Mutational analysis of a minibinder against calmodulin-lysine N-methyltransferase

Target, calmodulin-lysine N-methyltransferase from Brassicales: MDPTSSSSSALRWKILRQALLRRSDSQSQTETKRISRKATQGFNLIPCQVVDSSPQSDKSREASVCYTLPITGSPKLYLTQRVDNCSDLNDFEISNRYNIDNTGLVCQWPSEEVLAYFCKSQPERFRGKRVIELGSGYGLAGLVIAAATEASEVVISDGNPQVVNYIKRNIETNSMAFGGTSVKAMELHWNQHQLSELTNTFDIIVASDCTFFKEFHKDLARTIKMLLKAKKASEALFFSPKRGDSLEKFMKEIKDIGLHYILTENYDAQVWKRHETLVKGDEAWPNYDKNHCYPLLIQITNQI

Starting binder, 73 residues: VTEEELEEMREQFEQNMEEYRELYRIYKRRVANGEMSEEHAAEVKHHFQDVMPDLMYEYIDLFNATMEYRRQQ

The binder's two helices lay against a target helix bearing Trp13, Leu16 and Leu20, a hydrophobic patch at target Leu89 and Phe92, and the target segment from Phe212 to Glu215. All structures and outcomes described here were computed, not measured. Each design was compared with the working design, the best one so far.

1. Binder glutamate 43 was mutated to lysine and tyrosine 59 to histidine. Glu43 had formed a salt bridge with target Arg22, and Tyr59 had touched target Phe92, Ser95, Asn96 and Phe213. Predicted binding was essentially unchanged, and the mutations were not kept. Lys43 found no stable partner, while His59 retained both phenylalanines, suggesting that a smaller ring could serve.

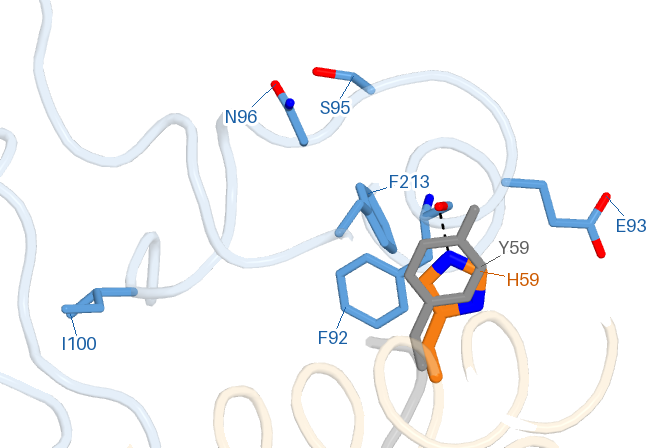
Tyrosine 59 (gray) to histidine (orange), with target Phe92, Ser95, Asn96 and Phe213 in blue. Here and below, any dashes link polar atoms that lie close in one sampled model; some don't hold up in repeat predictions, and the text doesn't count them.

2. Binder isoleucine 60, which rested on target Phe212 and Phe213, was mutated to leucine. The design underperformed in silico. Leucine touched the same residues, so the contacts did not explain the loss; isoleucine's branching may have fitted the rings better.

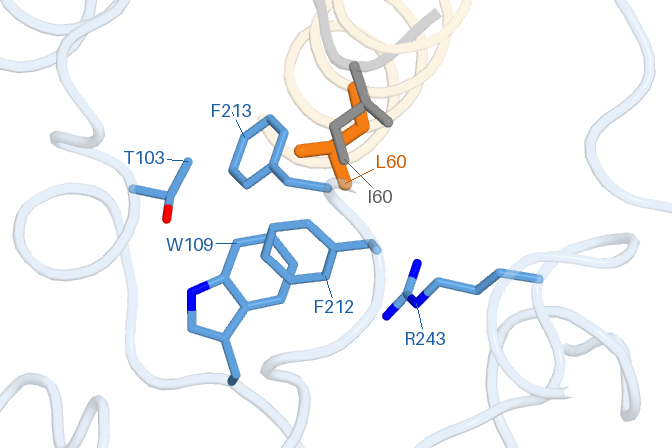
Isoleucine 60 to leucine, beside target Trp109, Phe212 and Phe213.

3. Binder asparagine 64, hydrogen-bonded to the backbone of target Phe212 and Lys214, was mutated to glutamate. This was predicted to diminish binding. Glu64 formed a salt bridge with Lys214 but sat near target Glu215. Charge repulsion and the lost backbone bonds probably outweighed the new pairing.

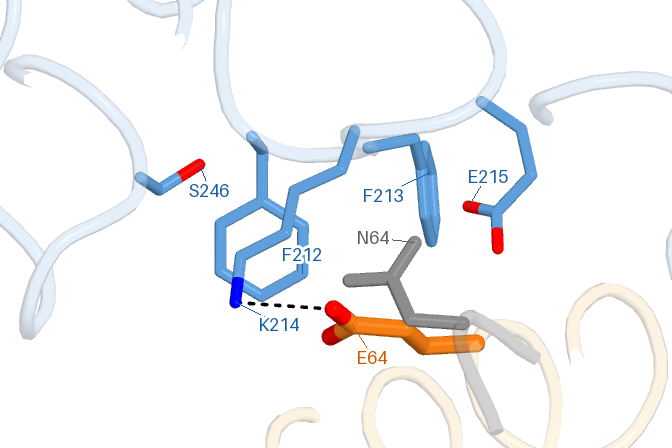
Asparagine 64 to glutamate, with target Phe212, Lys214 and Glu215.

4. Binder tyrosine 20 was mutated to histidine and methionine 56 to threonine. Tyr20 had contacted target Trp13 and Leu89, and Met56 target Phe92, Thr103, Val106 and Trp109. The pair was predicted to bind far better and became the working design. His20 kept the tyrosine's partners and added a hydrogen bond to target Asn85, while Thr56 gave up only Val106. Smaller side chains may have let the helices settle better, although neither mutation was tested alone.

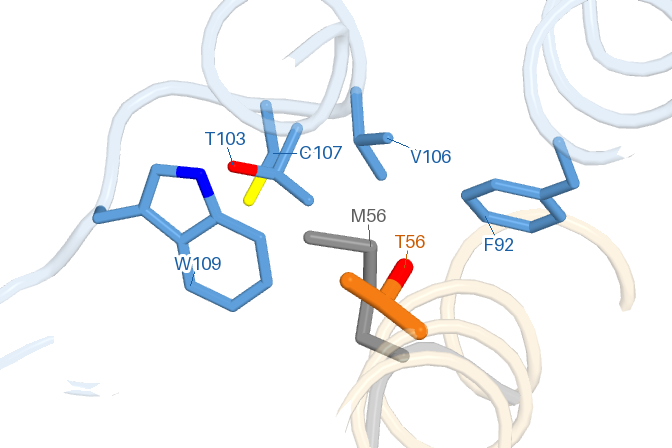
Methionine 56 to threonine, among target Phe92, Thr103, Val106 and Trp109.

5. Binder phenylalanine 63, which lay against target Phe213, was mutated to valine. By the model, this design was less likely to bind. Valine still reached Phe213 but presumably covered less of it than an aromatic ring had.

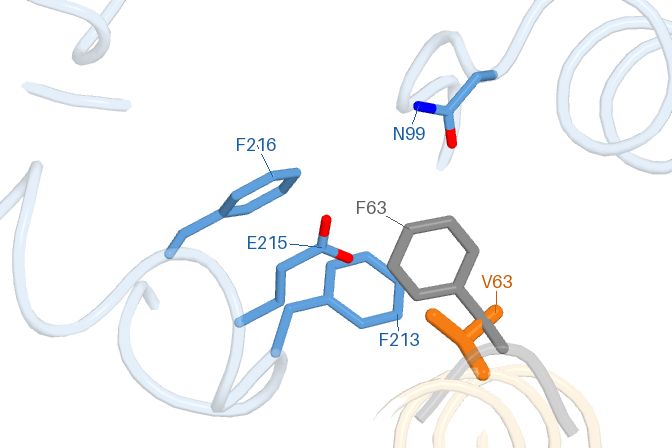
Phenylalanine 63 to valine, near target Phe213 and Phe216.

6. Binder glutamate 43, the salt-bridge partner of target Arg22, was mutated to arginine. The design was predicted to bind worse. Arg43 paired instead with target Asp25 and touched target Thr32. Because lysine had been tolerated in design 1, the cause may have been these new loop contacts more than charge reversal itself.

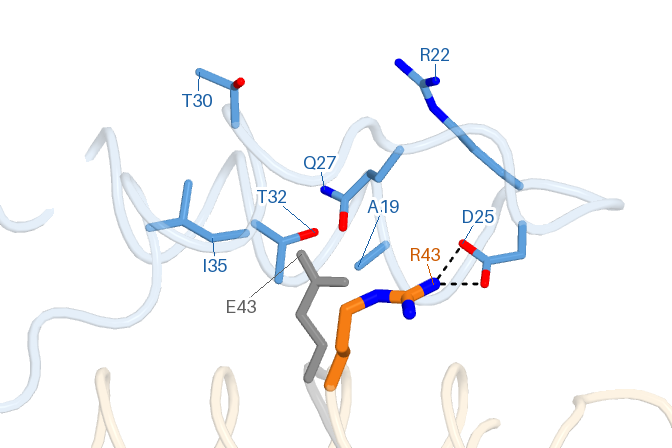
Glutamate 43 to arginine, with target Arg22, Asp25 and Thr32.

7. Binder phenylalanine 13, which touched target Phe92 in the working design, was mutated to lysine. Predicted binding fell sharply. Lys13 made no lasting target contact, and a charged side chain was probably a poor substitute for a ring beside this hydrophobic patch.

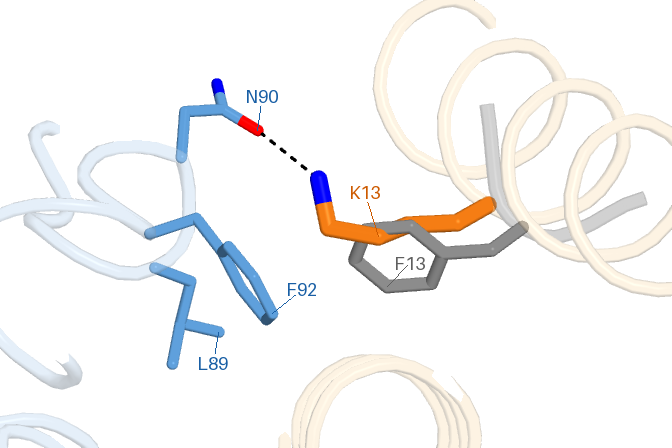
Phenylalanine 13 to lysine, near target Leu89 and Phe92.

8. Binder tyrosine 59, then in contact with target Phe92, Ser95 and Phe213, was mutated to arginine. The design underperformed by a wide margin in silico. Arg59 kept Phe92 and hydrogen-bonded to target Asn96, but lost Ser95 and Phe213. Together with the tolerated histidine, this suggested a need for a ring spanning both phenylalanines.

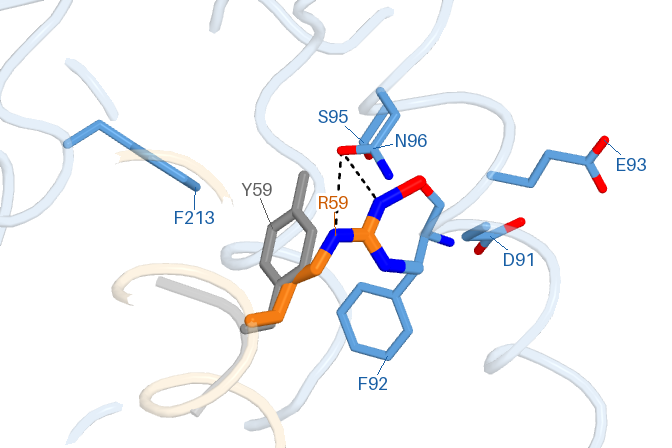
Tyrosine 59 to arginine, with target Phe92, Asn96 and Phe213.

9. Binder aspartate 61 was mutated to tyrosine and asparagine 64 to glutamine. Asp61 had only grazed target Met1, whereas Asn64 had bonded to the backbone of target Phe212 and Lys214. The model made this design far less likely to bind. It could not be placed reliably on the target, leaving no contacts to interpret. Glutamine may have been too long for the backbone bonds, but the tyrosine could also have been responsible.

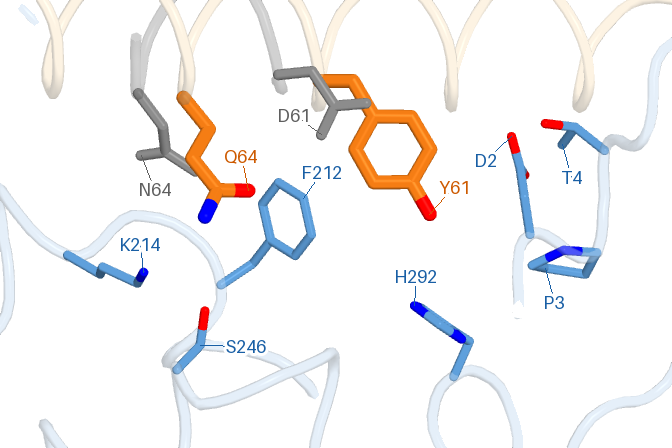
Asparagine 64 to glutamine and aspartate 61 to tyrosine, with target Pro3, Phe212 and Lys214.

10. Binder histidine 40 and aspartate 61 were both mutated to phenylalanine. His40 had hydrogen-bonded to the backbone of target Ala19 and leaned on target Arg22; Asp61 had scarcely reached the target. The design was predicted to bind far worse. Phe61 met target Pro3, while Phe40 only brushed target Ala19 and Asp25. Losing histidine's hydrogen bond plausibly contributed.

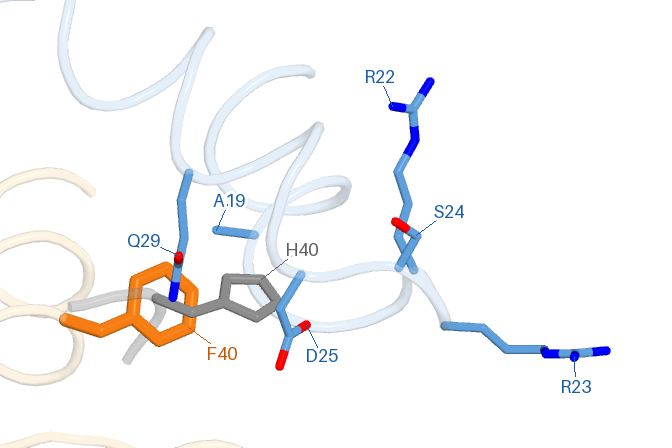
Histidine 40 to phenylalanine, near target Ala19, Arg22 and Asp25.

11. Binder aspartate 50 was mutated to glutamate and tyrosine 57 to aspartate. Asp50 had made marginal contact with target Arg12; Tyr57 had rested on target Trp109 and Arg243, hydrogen-bonding to the latter. The pair underperformed in silico. Glu50 reached target Pro286, and Asp57 formed a salt bridge with Arg243 and touched target His292. These gains may not have offset the lost aromatic packing.

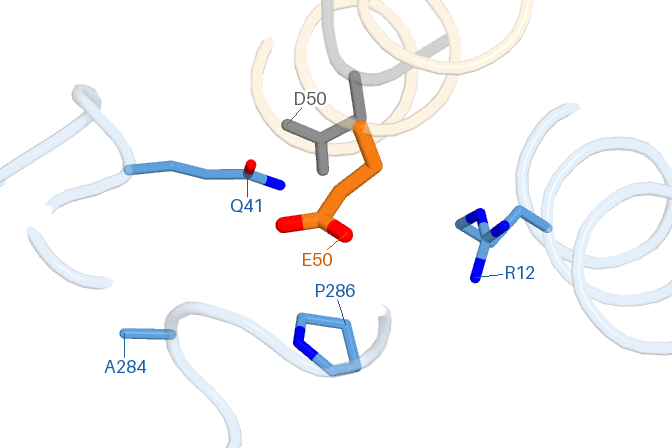
Aspartate 50 to glutamate, with target Arg12 and Pro286.

12. Binder aspartate 50, still only skimming target Arg12, was mutated to valine. The mutation was predicted to boost binding and joined the working design. Val50 nestled against target Arg12 and Pro286, and its backbone hydrogen-bonded to target Asn287. A compact nonpolar group probably suited the proline ring and arginine's aliphatic stem. The bond from binder His20 to target Asn85 disappeared, suggesting that it was dispensable.

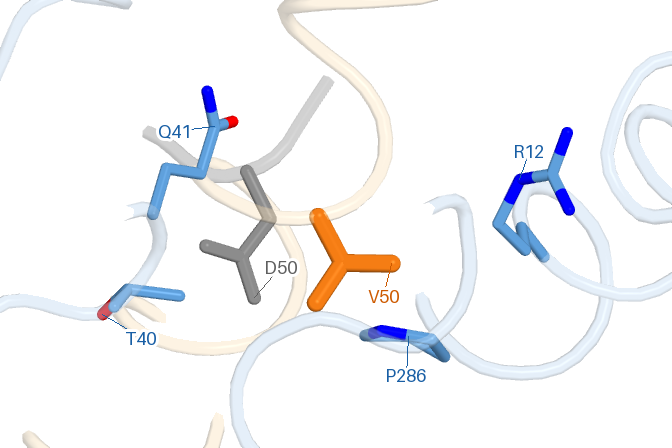
Aspartate 50 to valine, with target Arg12, Gln41 and Pro286.

13. Binder methionine 52 was mutated to valine and leucine 55 to arginine. Met52 had contacted target Leu89 and Phe92, and Leu55 target Trp13. Binding was less likely, by the model. Val52 shifted to target Asn85 and Cys107, while Arg55 stayed on Trp13. Either withdrawal from the hydrophobic patch or added charge near the target's arginine-bearing helix could have been the cause.

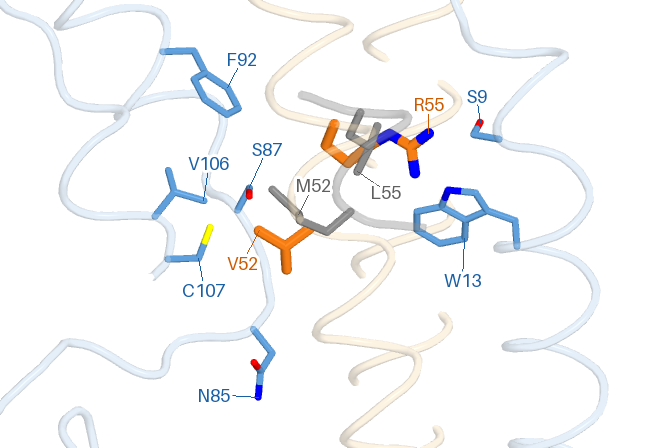
Methionine 52 to valine and leucine 55 to arginine, with target Trp13, Asn85, Phe92 and Cys107.

14. Binder tyrosine 27 was mutated to tryptophan and histidine 40 to phenylalanine. Tyr27 had touched target Leu20; His40 had bonded to target Ala19 and contacted target Arg22 and Ser24. The design underperformed severely in silico. Trp27 stayed on Leu20, but Phe40 contacted only target Asp25, and binder Glu43 lost its salt bridge. A loosened hold on the Arg22 loop was a plausible reason, though tryptophan's bulk may also have mattered.

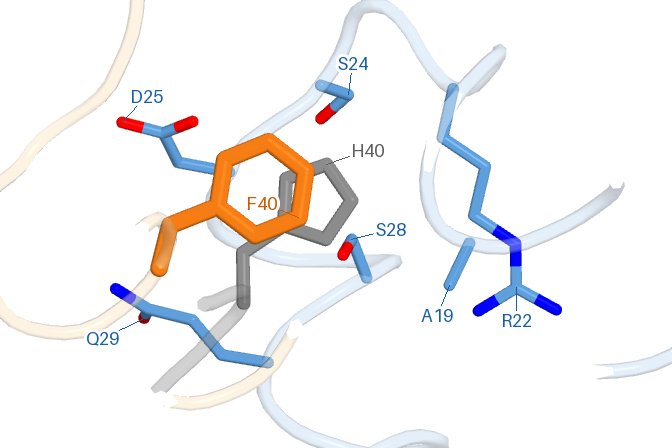
Histidine 40 to phenylalanine, beside target Arg22, Ser24 and Asp25.

15. Binder tyrosine 24 was mutated to arginine and valine 44 to leucine. Tyr24 had lain across target Asp84, Cys86 and Ser87, hydrogen-bonding to Asp84; Val44 had touched target Ala19 and Leu20. The pair was predicted to diminish binding greatly. Arg24 made only a bond to the Asp84 backbone, while Leu44 kept valine's partners. Lost ring packing seemed the likelier cause, although crowding by leucine was not excluded.

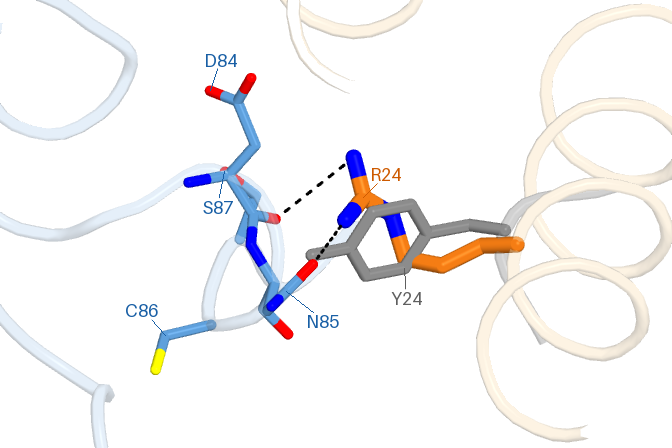
Tyrosine 24 to arginine, with target Asp84, Cys86 and Ser87.

16. Binder histidine 40 was mutated to phenylalanine and tyrosine 57 to glycine. His40 had engaged target Ala19, Arg22 and Ser24, and Tyr57 target His292. This design was predicted to bind worse. Phe40 lay against target Arg22, Ser24 and Asp25 without the backbone bond, and Gly57 had no consistent partner. Both losses may have contributed, as may glycine's tendency to destabilize helices.

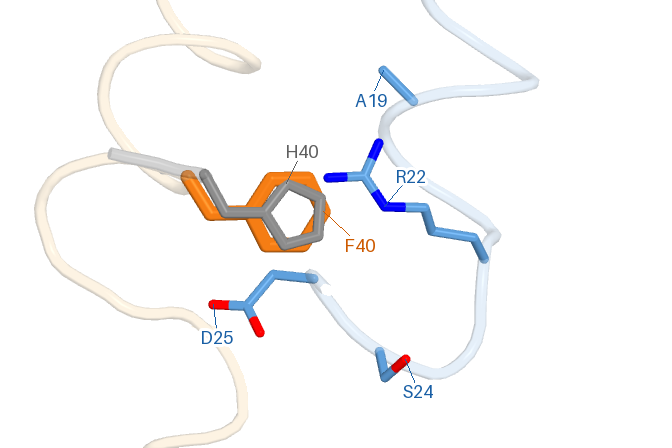
Histidine 40 to phenylalanine, among target Ala19, Arg22, Ser24 and Asp25.

Design 12 was the best overall and was predicted to bind far better than the start, with a confidently modelled interface. It carried tyrosine 20 to histidine, aspartate 50 to valine and methionine 56 to threonine.

Final binder: VTEEELEEMREQFEQNMEEHRELYRIYKRRVANGEMSEEHAAEVKHHFQVVMPDLTYEYIDLFNATMEYRRQQ

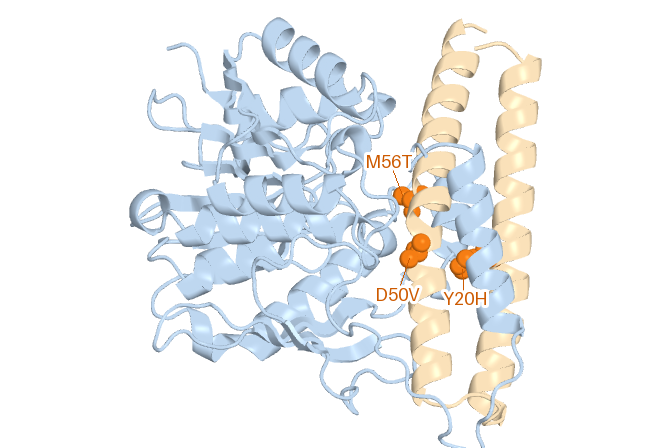
The final complex, with the target pale blue, the binder pale orange and the mutated side chains as orange spheres.

The predictions favored a largely hydrophobic interface, with binder Leu23, Val44, Val51 and Leu55 along the target helix from Trp13 to Leu20, and binder Met52 on target Leu89 and Phe92. They favored rings at binder positions 13, 59 and 63, isoleucine over leucine at 60, a small nonpolar residue at 50, and His20 together with Thr56. Binder Asn64 and, on evidence from paired mutations only, His40 appeared valuable for bonding to the target backbone; paired mutations likewise supported keeping binder Tyr24 and Tyr57. The changes to avoid, by the model, were replacing interface rings with charged side chains and giving up backbone hydrogen bonds, even in return for a new salt bridge.